User: The target is a bacterial 4Fe-4S ferredoxin, iron-sulfur binding domain protein.

Target sequence: MKYWRIPLDTDQIQVSKGIVYILEERCKGCGFCIEFCPRDVLEMARHYNVKGYHPPRVKKPEDCVNCHYCETICPDFAIYSVEAPAEPKPSEL

Starting antibody Fv, numbered sequentially along each chain: VH: QVQLVQSGAEVKKPGASVKVSCKAFGYTSTKRVVHWVRQAPGQGLEWVGWIMARLGGTNYAQKFQGRVTMTRDTSISTAYMELSRLRSDDTAVYYCARPSPGPGLTLIWGQGTMVTVSS VL: DIQMTQSPSSVSASVGDRVTIACRASESINNFLNWYQQRPGKAPQLLIYAASSLGSGVPSRFSGSGSGTDFTLTINSLQPEDFATYYCQQAKLISLTFGGGTKLEIK

This is the structural model for those sequences.
């Protein structure tokens, strides 16, 4: 099991955290998820998937707030987000 | 700072069309979705639809299907909303709004464009 | 679609009073709820985001609470400049949905 880190400065901004998953083989490269991400988490990858399209990739994972906009707009069902598991703050160890 | 500047007020007759513009100024404004929201005098805020500023895809509230057309010109960072077959109950202030670059899921609003439809 | 129900539709109160405005979503929106203040003739301005976080420059007499479906905006110690209409707005879905508004009138 893999835990995600929360940057120390996130204590100033109380927002939920998310993790984006991309099923590249389903993606047809429309770019909708990139334009709709309100937190600018995604960009177009430079590589091609097996279908010959540029899929999205995560460029700013720390900014994802698990709003599900990317999965809602995706016509190919190729992207989704889940709630990030909480990591203990350093003072809780 | 990102700023949205809308075209000026318009007076139209029933049956005419109106086209409102929303120009974005600022660092990252040309690539994001643009929402249109209207507010009739003394009434609440009503979502009209969105357009993808770069890609051009649109989605309209069902109430406006067939009467609204949203377009954009990426070369001048401008989104447009055109409403046709105007009726007196289309009299409203029309706002454009875009995602804010700050934290949360908030919006930056244009100043609004008053559209008056009268005989 | 998510329906946003806001109550009361209007309230009249005196300077120094505490006012509470409620907003209910037809389904859970987690904490994806914004509050806006709109003064006459102006565009809406952000007041609260993420249910409880103050927007930049917003006085501390404003506070938001709630999660899921039930949310509250509280104004402590009303000031004359708080005369306005207040809207909640869900930010869970891409399409925007607003509450019907609460007009705050100050005696």
């Amino acid at each position: 099991m893999k835990y995600w880190r929360i940057p120390l400065d996130t204590d100033q901004i109380q927002v939920s955290k998310g993790i984006v998953y991309i099923l590249e083989e389903r993606c047809k490269g429309c770019g909708f998820c990139i334009e709709f991400c309100p937190r600018d988490v995604l960009e177009m990858a430079r590589h091609y998937n097996v279908k010959g399209y540029h899929p999205p990739r995560v460029k700013k994972p720390e900014d994802c707030v698990n709003c599900h906009y990317c999965e809602t707009i995706c016509p190919d069902f190729a992207i989704y987000s889940v709630e990030a598991p909480a990591e203990p703050k350093p003072s809780e160890l | 700072q990102v700023q949205l500047v809308q075209s000026g007020a318009e007076v139209k007759k029933p049956g005419a069309s109106v086209k409102v513009s929303c120009k974005a100024f600022g660092y990252t404004s040309t690539k994001r979705v643009v929402h249109w929201v209207r507010q009739a005098p003394g009434q609440g805020l009503e979502w009209v639809g969105w357009i993808m500023a770069r890609l051009g895809g649109t989605n309209y509230a069902q109430k406006f299907q067939g009467r609204v057309t949203m377009t954009r010109d990426t070369s001048i960072s401008t989104a447009y909303m055109e409403l046709s077959r105007l009726r007196s109950d289309d009299t409203a202030v029309y706002y454009c709004a875009r995602p804010s670059p700050g934290p949360g899921l908030t919006l930056i609003w244009g100043q609004g464009t008053m559209v008056t439809v009268s005989s | 679609d998510i329906q946003m129900t806001q109550s009361p539709s209007s309230v009249s109160a005196s300077v120094g009073d505490r006012v509470t405005i409620a907003c209910r979503a037809s389904e859970s929106i987690n904490n994806f709820l914004n509050w806006y203040q709109q003064r006459p003739g102006k565009a809406p301005q952000l007041l609260i985001y993420a249910a409880s976080s103050l927007g930049s420059g917003v006085p501390s007499r404003f506070s938001g609470s709630g999660s899921g479906t039930d949310f509250t905006l509280t104004i402590n110690s009303l000031q004359p400049e708080d005369f306005a209409t207040y809207y909640c707005q869900q930010a869970k879905l891409i399409s925007l949905t607003f509450g019907g508004g609460t007009k705050l009138e100050i005696k």

Model: Every structure and binding outcome here comes from prediction, not measurement.

User: What does VH R32I do in CDR-H1?

Model: It is predicted to impair binding. The arginine lightly contacts target E35 and C37 through D40, while the isoleucine design has no reliable placement. A hydrophobic side chain may be a poor match for this charged patch.

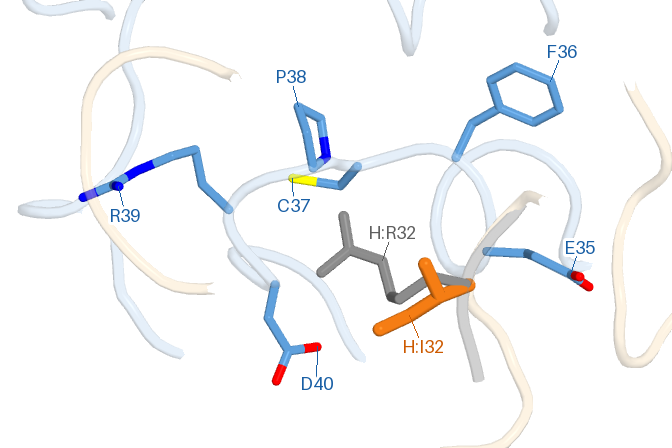
VH R32I beside target E35 through D40, with the old side chain gray, the new one orange and target residues blue. In every panel, a dashed line is a polar contact in that particular model; only those that persist from model to model count as bonds in the text.

User: What about VH M52A + VL I94L, in CDR-H2 and CDR-L3?

Model: Predicted binding is essentially unchanged. The methionine rests against target F32, E35, F36 and I73, whereas alanine reaches only F36. VL L94 keeps target F36, Y69 and T72 and adds I73, so a gain may offset a loss. The starting design remains the current lead.

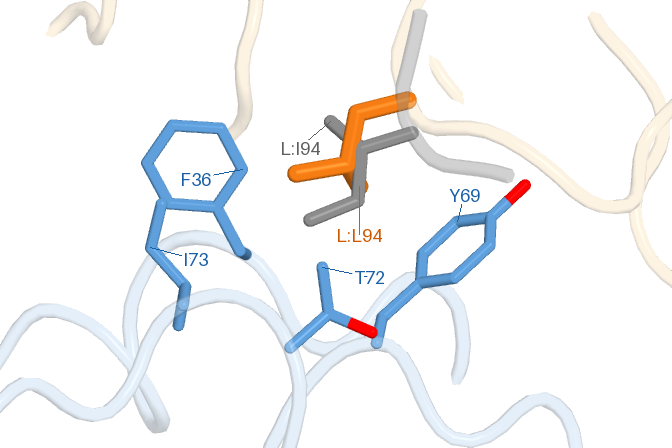
VL I94L with target F36, Y69, T72 and I73.

User: How does VH R32N fare?

Model: It is predicted to be tolerated, without displacing the current lead. Asparagine only brushes target E35, but VH K31 gains a salt bridge to target D40. Compared with isoleucine, this suggests that polarity matters more here than charge.

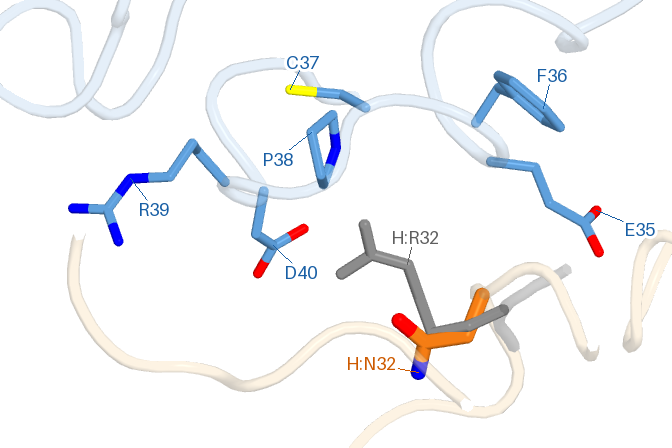
VH R32N near target E35 through D40.

User: And VH G104N + VL N31H, in CDR-H3 and CDR-L1?

Model: The calculation disfavors this design. Originally the glycine grazes target R39, and the asparagine target Q14 and S16. The new complex cannot be modelled confidently, and those faint contacts do not explain why.

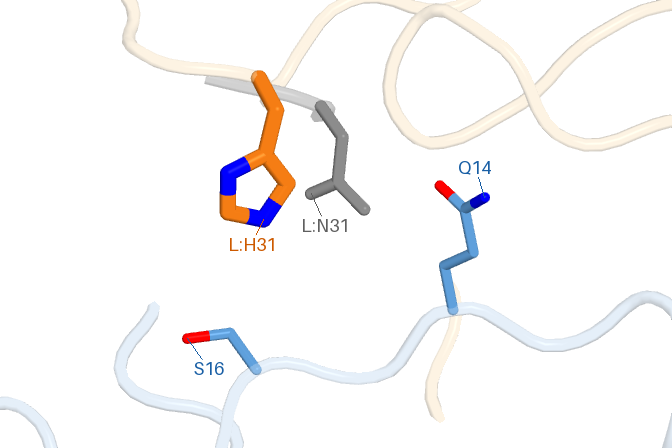
VL N31H beside target Q14 and S16.

User: What happens with VH P103R + VL Y49I, in CDR-H3 and the framework?

Model: Predicted binding is reduced, and no dependable structure emerges. The proline skims target R39, while the tyrosine has no consistent target contact. An arginine might repel R39, but either change could be responsible.

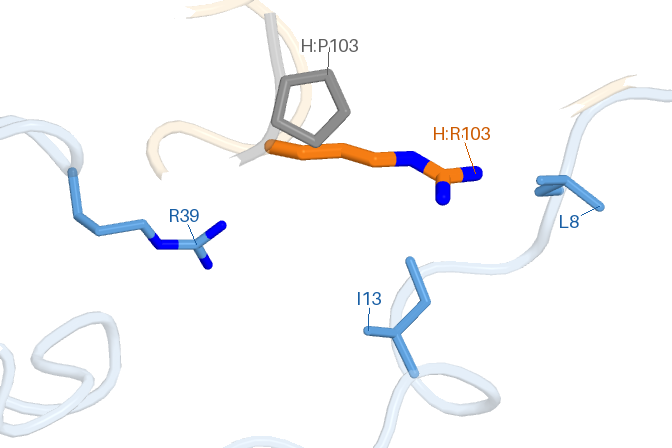
VH P103R with target L8, I13 and R39.

User: What about VH M52L + VH P101L, in CDR-H2 and CDR-H3?

Model: This design is far superior by the score and becomes the current lead. VH L52 keeps target F32, E35 and F36 but gives up I73. Where proline had no stable contact, VH L101 lies against target P38 and forms a backbone hydrogen bond with R39. Nearby, VH R32 gains a hydrogen bond to the target I34 backbone and packing against D40, and VH P103 settles against target R39.

Replacing proline frees a backbone amide and relaxes the loop's geometry, which may help CDR-H3 fit, though neither change is tested alone.

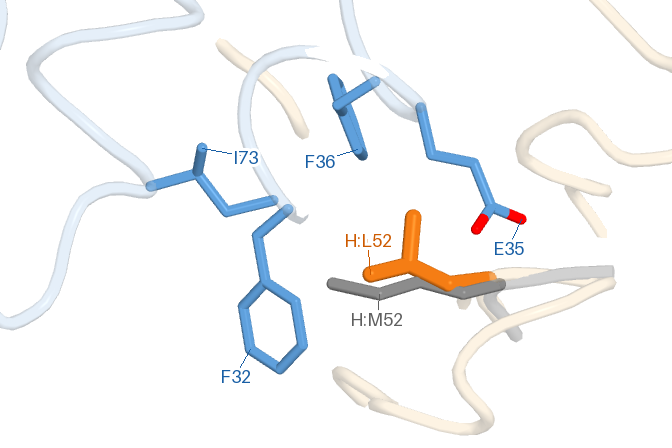
VH M52L among target F32, E35, F36 and I73.

User: From there, what does VH S100N + VL A91S do in the CDR3 loops?

Model: It is predicted to be damaging. VH N100 gains a glancing contact with target P38, and VL S91 preserves the backbone hydrogen bond to target Y69. However, VH L101 and P103 lose their packing, and VH R32 its bond to target I34, suggesting that neighboring loops are disturbed.

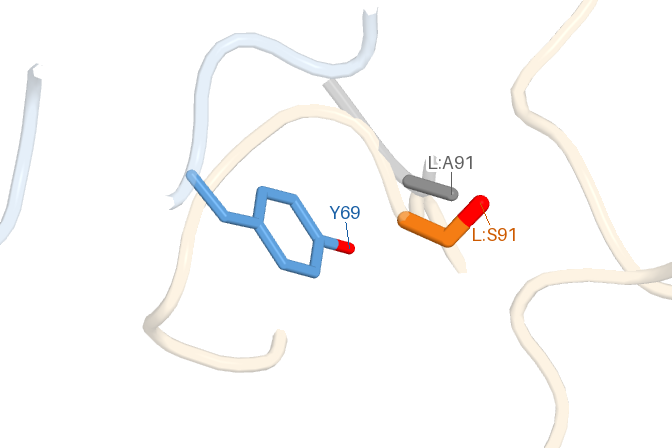
VL A91S beside target Y69.

User: How about VH L52V + VL A91G?

Model: Predicted binding is greatly reduced. The leucine covers target F32, E35 and F36, and the alanine makes a backbone hydrogen bond with target Y69, but their replacements cannot be placed reliably. Valine's branching near the backbone or glycine's flexibility could be the cause.

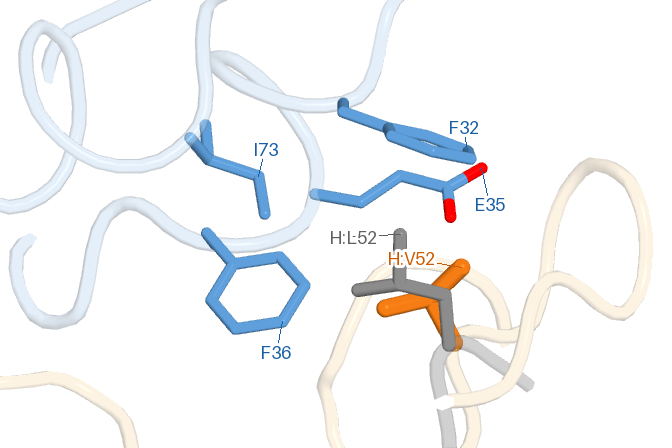
VH L52V with target F32, E35, F36 and I73.

User: And VH V33A + VH L52I?

Model: The calculation strongly disfavors the pair. Both original residues touch target F36, and the new design has no trustworthy bound model. Isoleucine, like valine, is beta-branched, which may not suit VH position 52, although shrinking VH V33 in CDR-H1 could also remove support for the target ring.

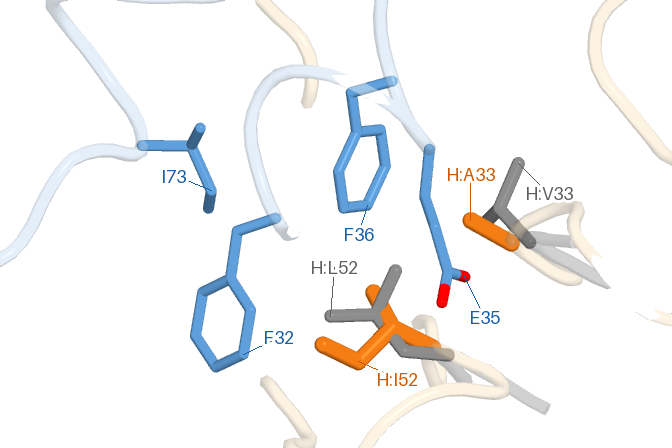
VH V33A + VH L52I around target F32, E35, F36 and I73.

User: What comes of VH R54Y + VL I94L?

Model: It is predicted to improve binding, and both changes join the current lead. In CDR-H2, tyrosine keeps arginine's backbone hydrogen bond to target E35. VL L94 again adds target I73 to F36, Y69 and T72, while VH P103 loosens against target R39. Broader hydrophobic coverage may help, but the two contributions cannot be separated.

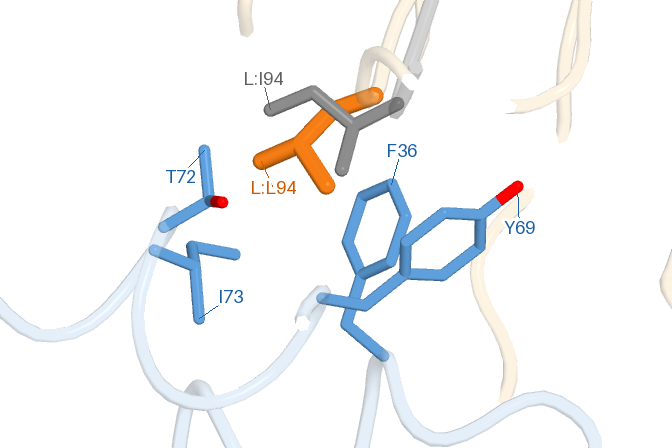
VL I94L facing target F36, Y69, T72 and I73.

User: What about VL F32L + VL L94F?

Model: This design is far inferior by the score. In CDR-L1, VL F32 lies against target N66 and C67, whereas leucine finds no lasting contact. VL F94 retains the same target partners, but VH L101 loses target P38. Removing the CDR-L1 ring is a plausible cause.

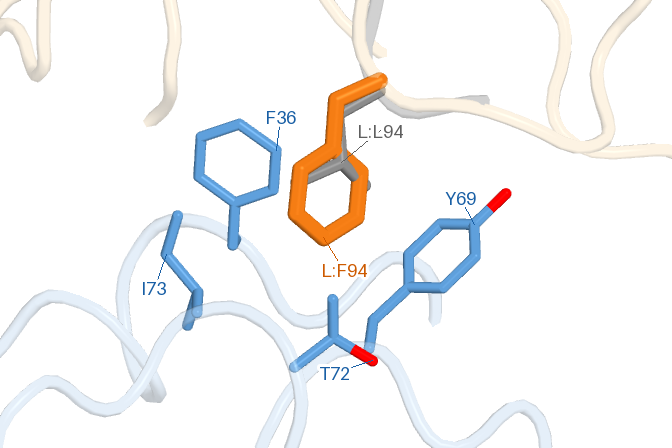
VL L94F with target F36, Y69, T72 and I73, the old binder overlaid on the new pose.

User: And VH L55M + VL F32L?

Model: It is predicted to impair binding severely. In CDR-H2, methionine keeps the backbone hydrogen bond to target E35 but trades packing against G31, F32 and E35 for M44. VL L32 again disengages, and VH L101 again loses target P38. The repetition casts suspicion on VL F32L without isolating it.

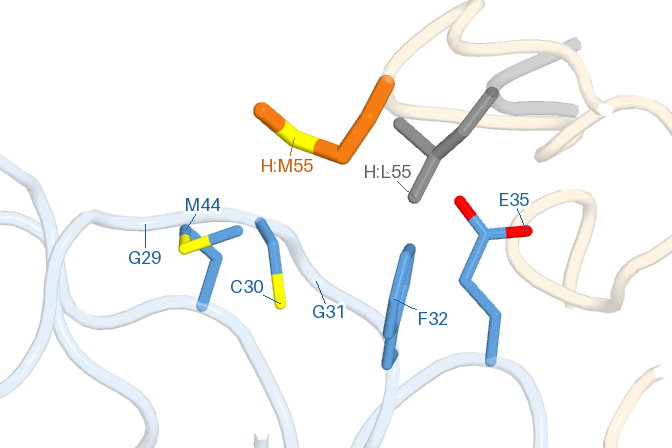
VH L55M near target G29 through F32, E35 and M44.

User: How does VH L55Y + VL L93V compare?

Model: Predicted binding is sharply reduced. Tyrosine retains target F32 and the backbone hydrogen bond to E35, but no longer nestles against G31 or E35. In CDR-L3, either residue only grazes target Y69. The visible losses suggest that leucine fits VH position 55 more closely than a broad ring does.

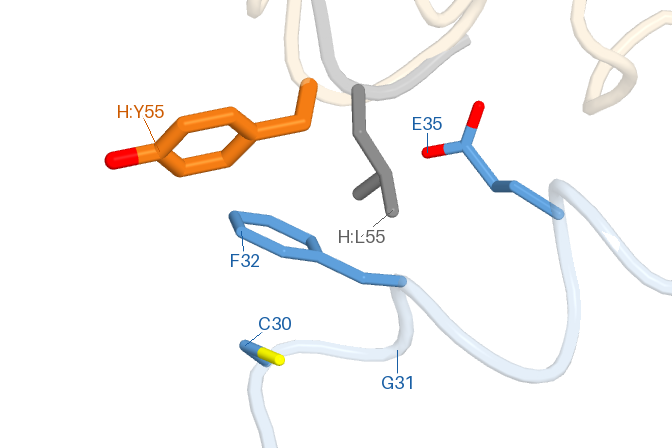
VH L55Y beside target C30, G31, F32 and E35.

User: What does VH A53S do in CDR-H2?

Model: The calculation favors it, making this design the current lead. Alanine and serine both form a backbone hydrogen bond with target E35, so the contacts do not explain the gain. A small hydroxyl group may suit the surroundings of that acidic residue.

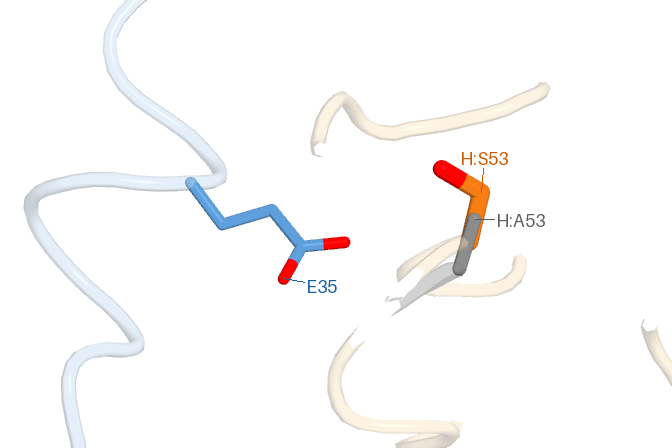
VH A53S next to target E35.

User: What about VH P103R alone?

Model: It is inferior by the score. Proline and arginine both make only marginal contact with target R39. Repulsion between positive charges or lost loop rigidity would fit both designs carrying this change, though the contacts establish neither.

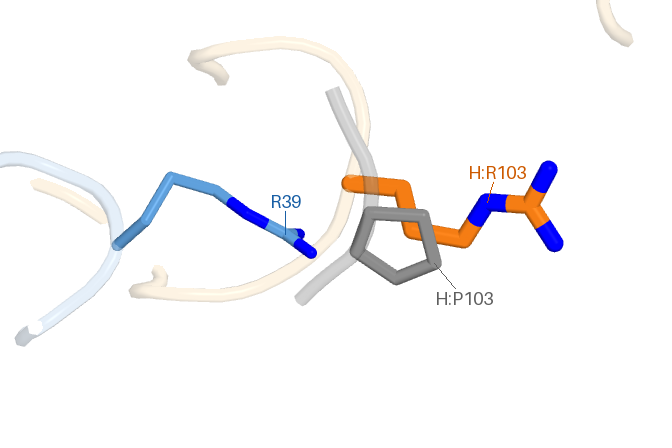
VH P103R beside target R39.

User: And VH L105D + VL S53F, in CDR-H3 and CDR-L2?

Model: The pair is predicted to be highly damaging, and its bound arrangement is uncertain. VH L105 sits against target P38, V65 and C67, while VL S53 just reaches target I13 and V15. Burying aspartate in a nonpolar patch is probably costly, although the bulky phenylalanine may contribute.

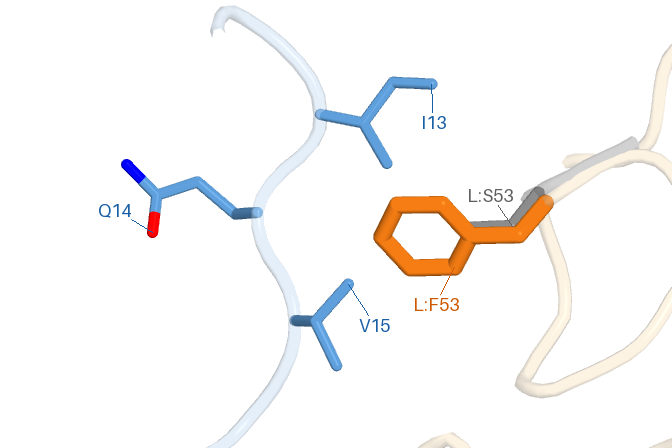
VL S53F near target I13, Q14 and V15, the variant overlaid on the earlier pose.

User: What happens with VH S53R + VH P103N?

Model: Predicted binding is much reduced. VH R53 keeps the backbone hydrogen bond to target E35, and VH N103 brushes target D11, Q12 and I13 as well as R39. The antibody shifts: VH R32 gains a hydrogen bond to the target C37 backbone, but VH P99, L101 and L105 all lose target P38. That lost packing probably outweighs the new bond.

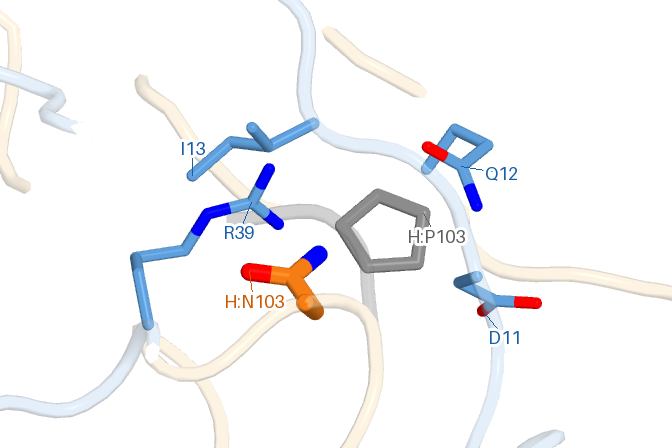
VH P103N with target D11, Q12, I13 and R39, the old binder overlaid on the new pose.

User: How does VL L94W fare?

Model: It is strongly disfavored by the calculation. Tryptophan keeps target F36, T72 and I73 but loses Y69. Its double ring may be too large to sit where leucine does.

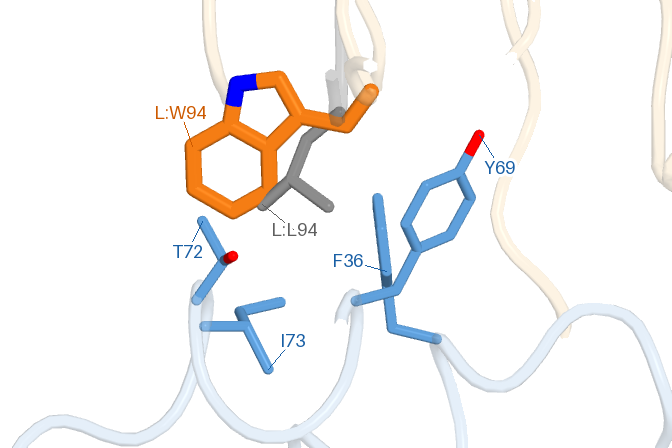
VL L94W among target F36, Y69, T72 and I73.

User: Which design comes out best, and what does this target want?

Model: The best carries VH M52L + VH A53S + VH R54Y + VH P101L + VL I94L. Its predicted binding is greatly improved over the start, with moderate confidence in the modelled interface.

Final sequence: VH: QVQLVQSGAEVKKPGASVKVSCKAFGYTSTKRVVHWVRQAPGQGLEWVGWILSYLGGTNYAQKFQGRVTMTRDTSISTAYMELSRLRSDDTAVYYCARPSLGPGLTLIWGQGTMVTVSS VL: DIQMTQSPSSVSASVGDRVTIACRASESINNFLNWYQQRPGKAPQLLIYAASSLGSGVPSRFSGSGSGTDFTLTINSLQPEDFATYYCQQAKLLSLTFGGGTKLEIK

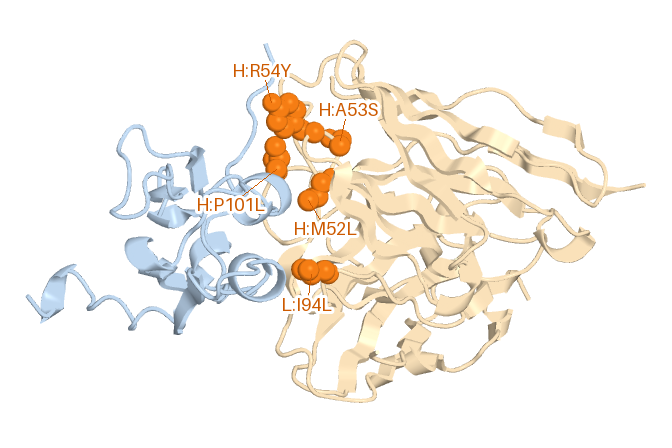
The final complex, with the target pale blue, the binder pale orange and side chains that differ from the start as orange spheres.

The predictions favor hydrophobic coverage of the target's helical residues F32, F36, Y69, T72 and I73, supplied by VH V33, W50, L52 and L55 together with VL L94. On the target's loops, they favor nonpolar VH P99, L101 and L105 around target P38, and apparently an aromatic VL F32 against target C67.

Backbone hydrogen bonds link VH positions 53 to 55 with target E35, VH G102 with target R39, and VL A91 with target Y69. Serine is preferred to alanine at VH position 53, and a polar residue suits VH position 32, whose arginine forms a salt bridge with target D40 in the final model.

Single changes argue against VH I32, VH R103 and VL W94. Less directly, paired changes suggest avoiding beta-branching at VH position 52, methionine or tyrosine at VH position 55, a negative charge at VH position 105, and anything that pulls CDR-H3 away from target P38.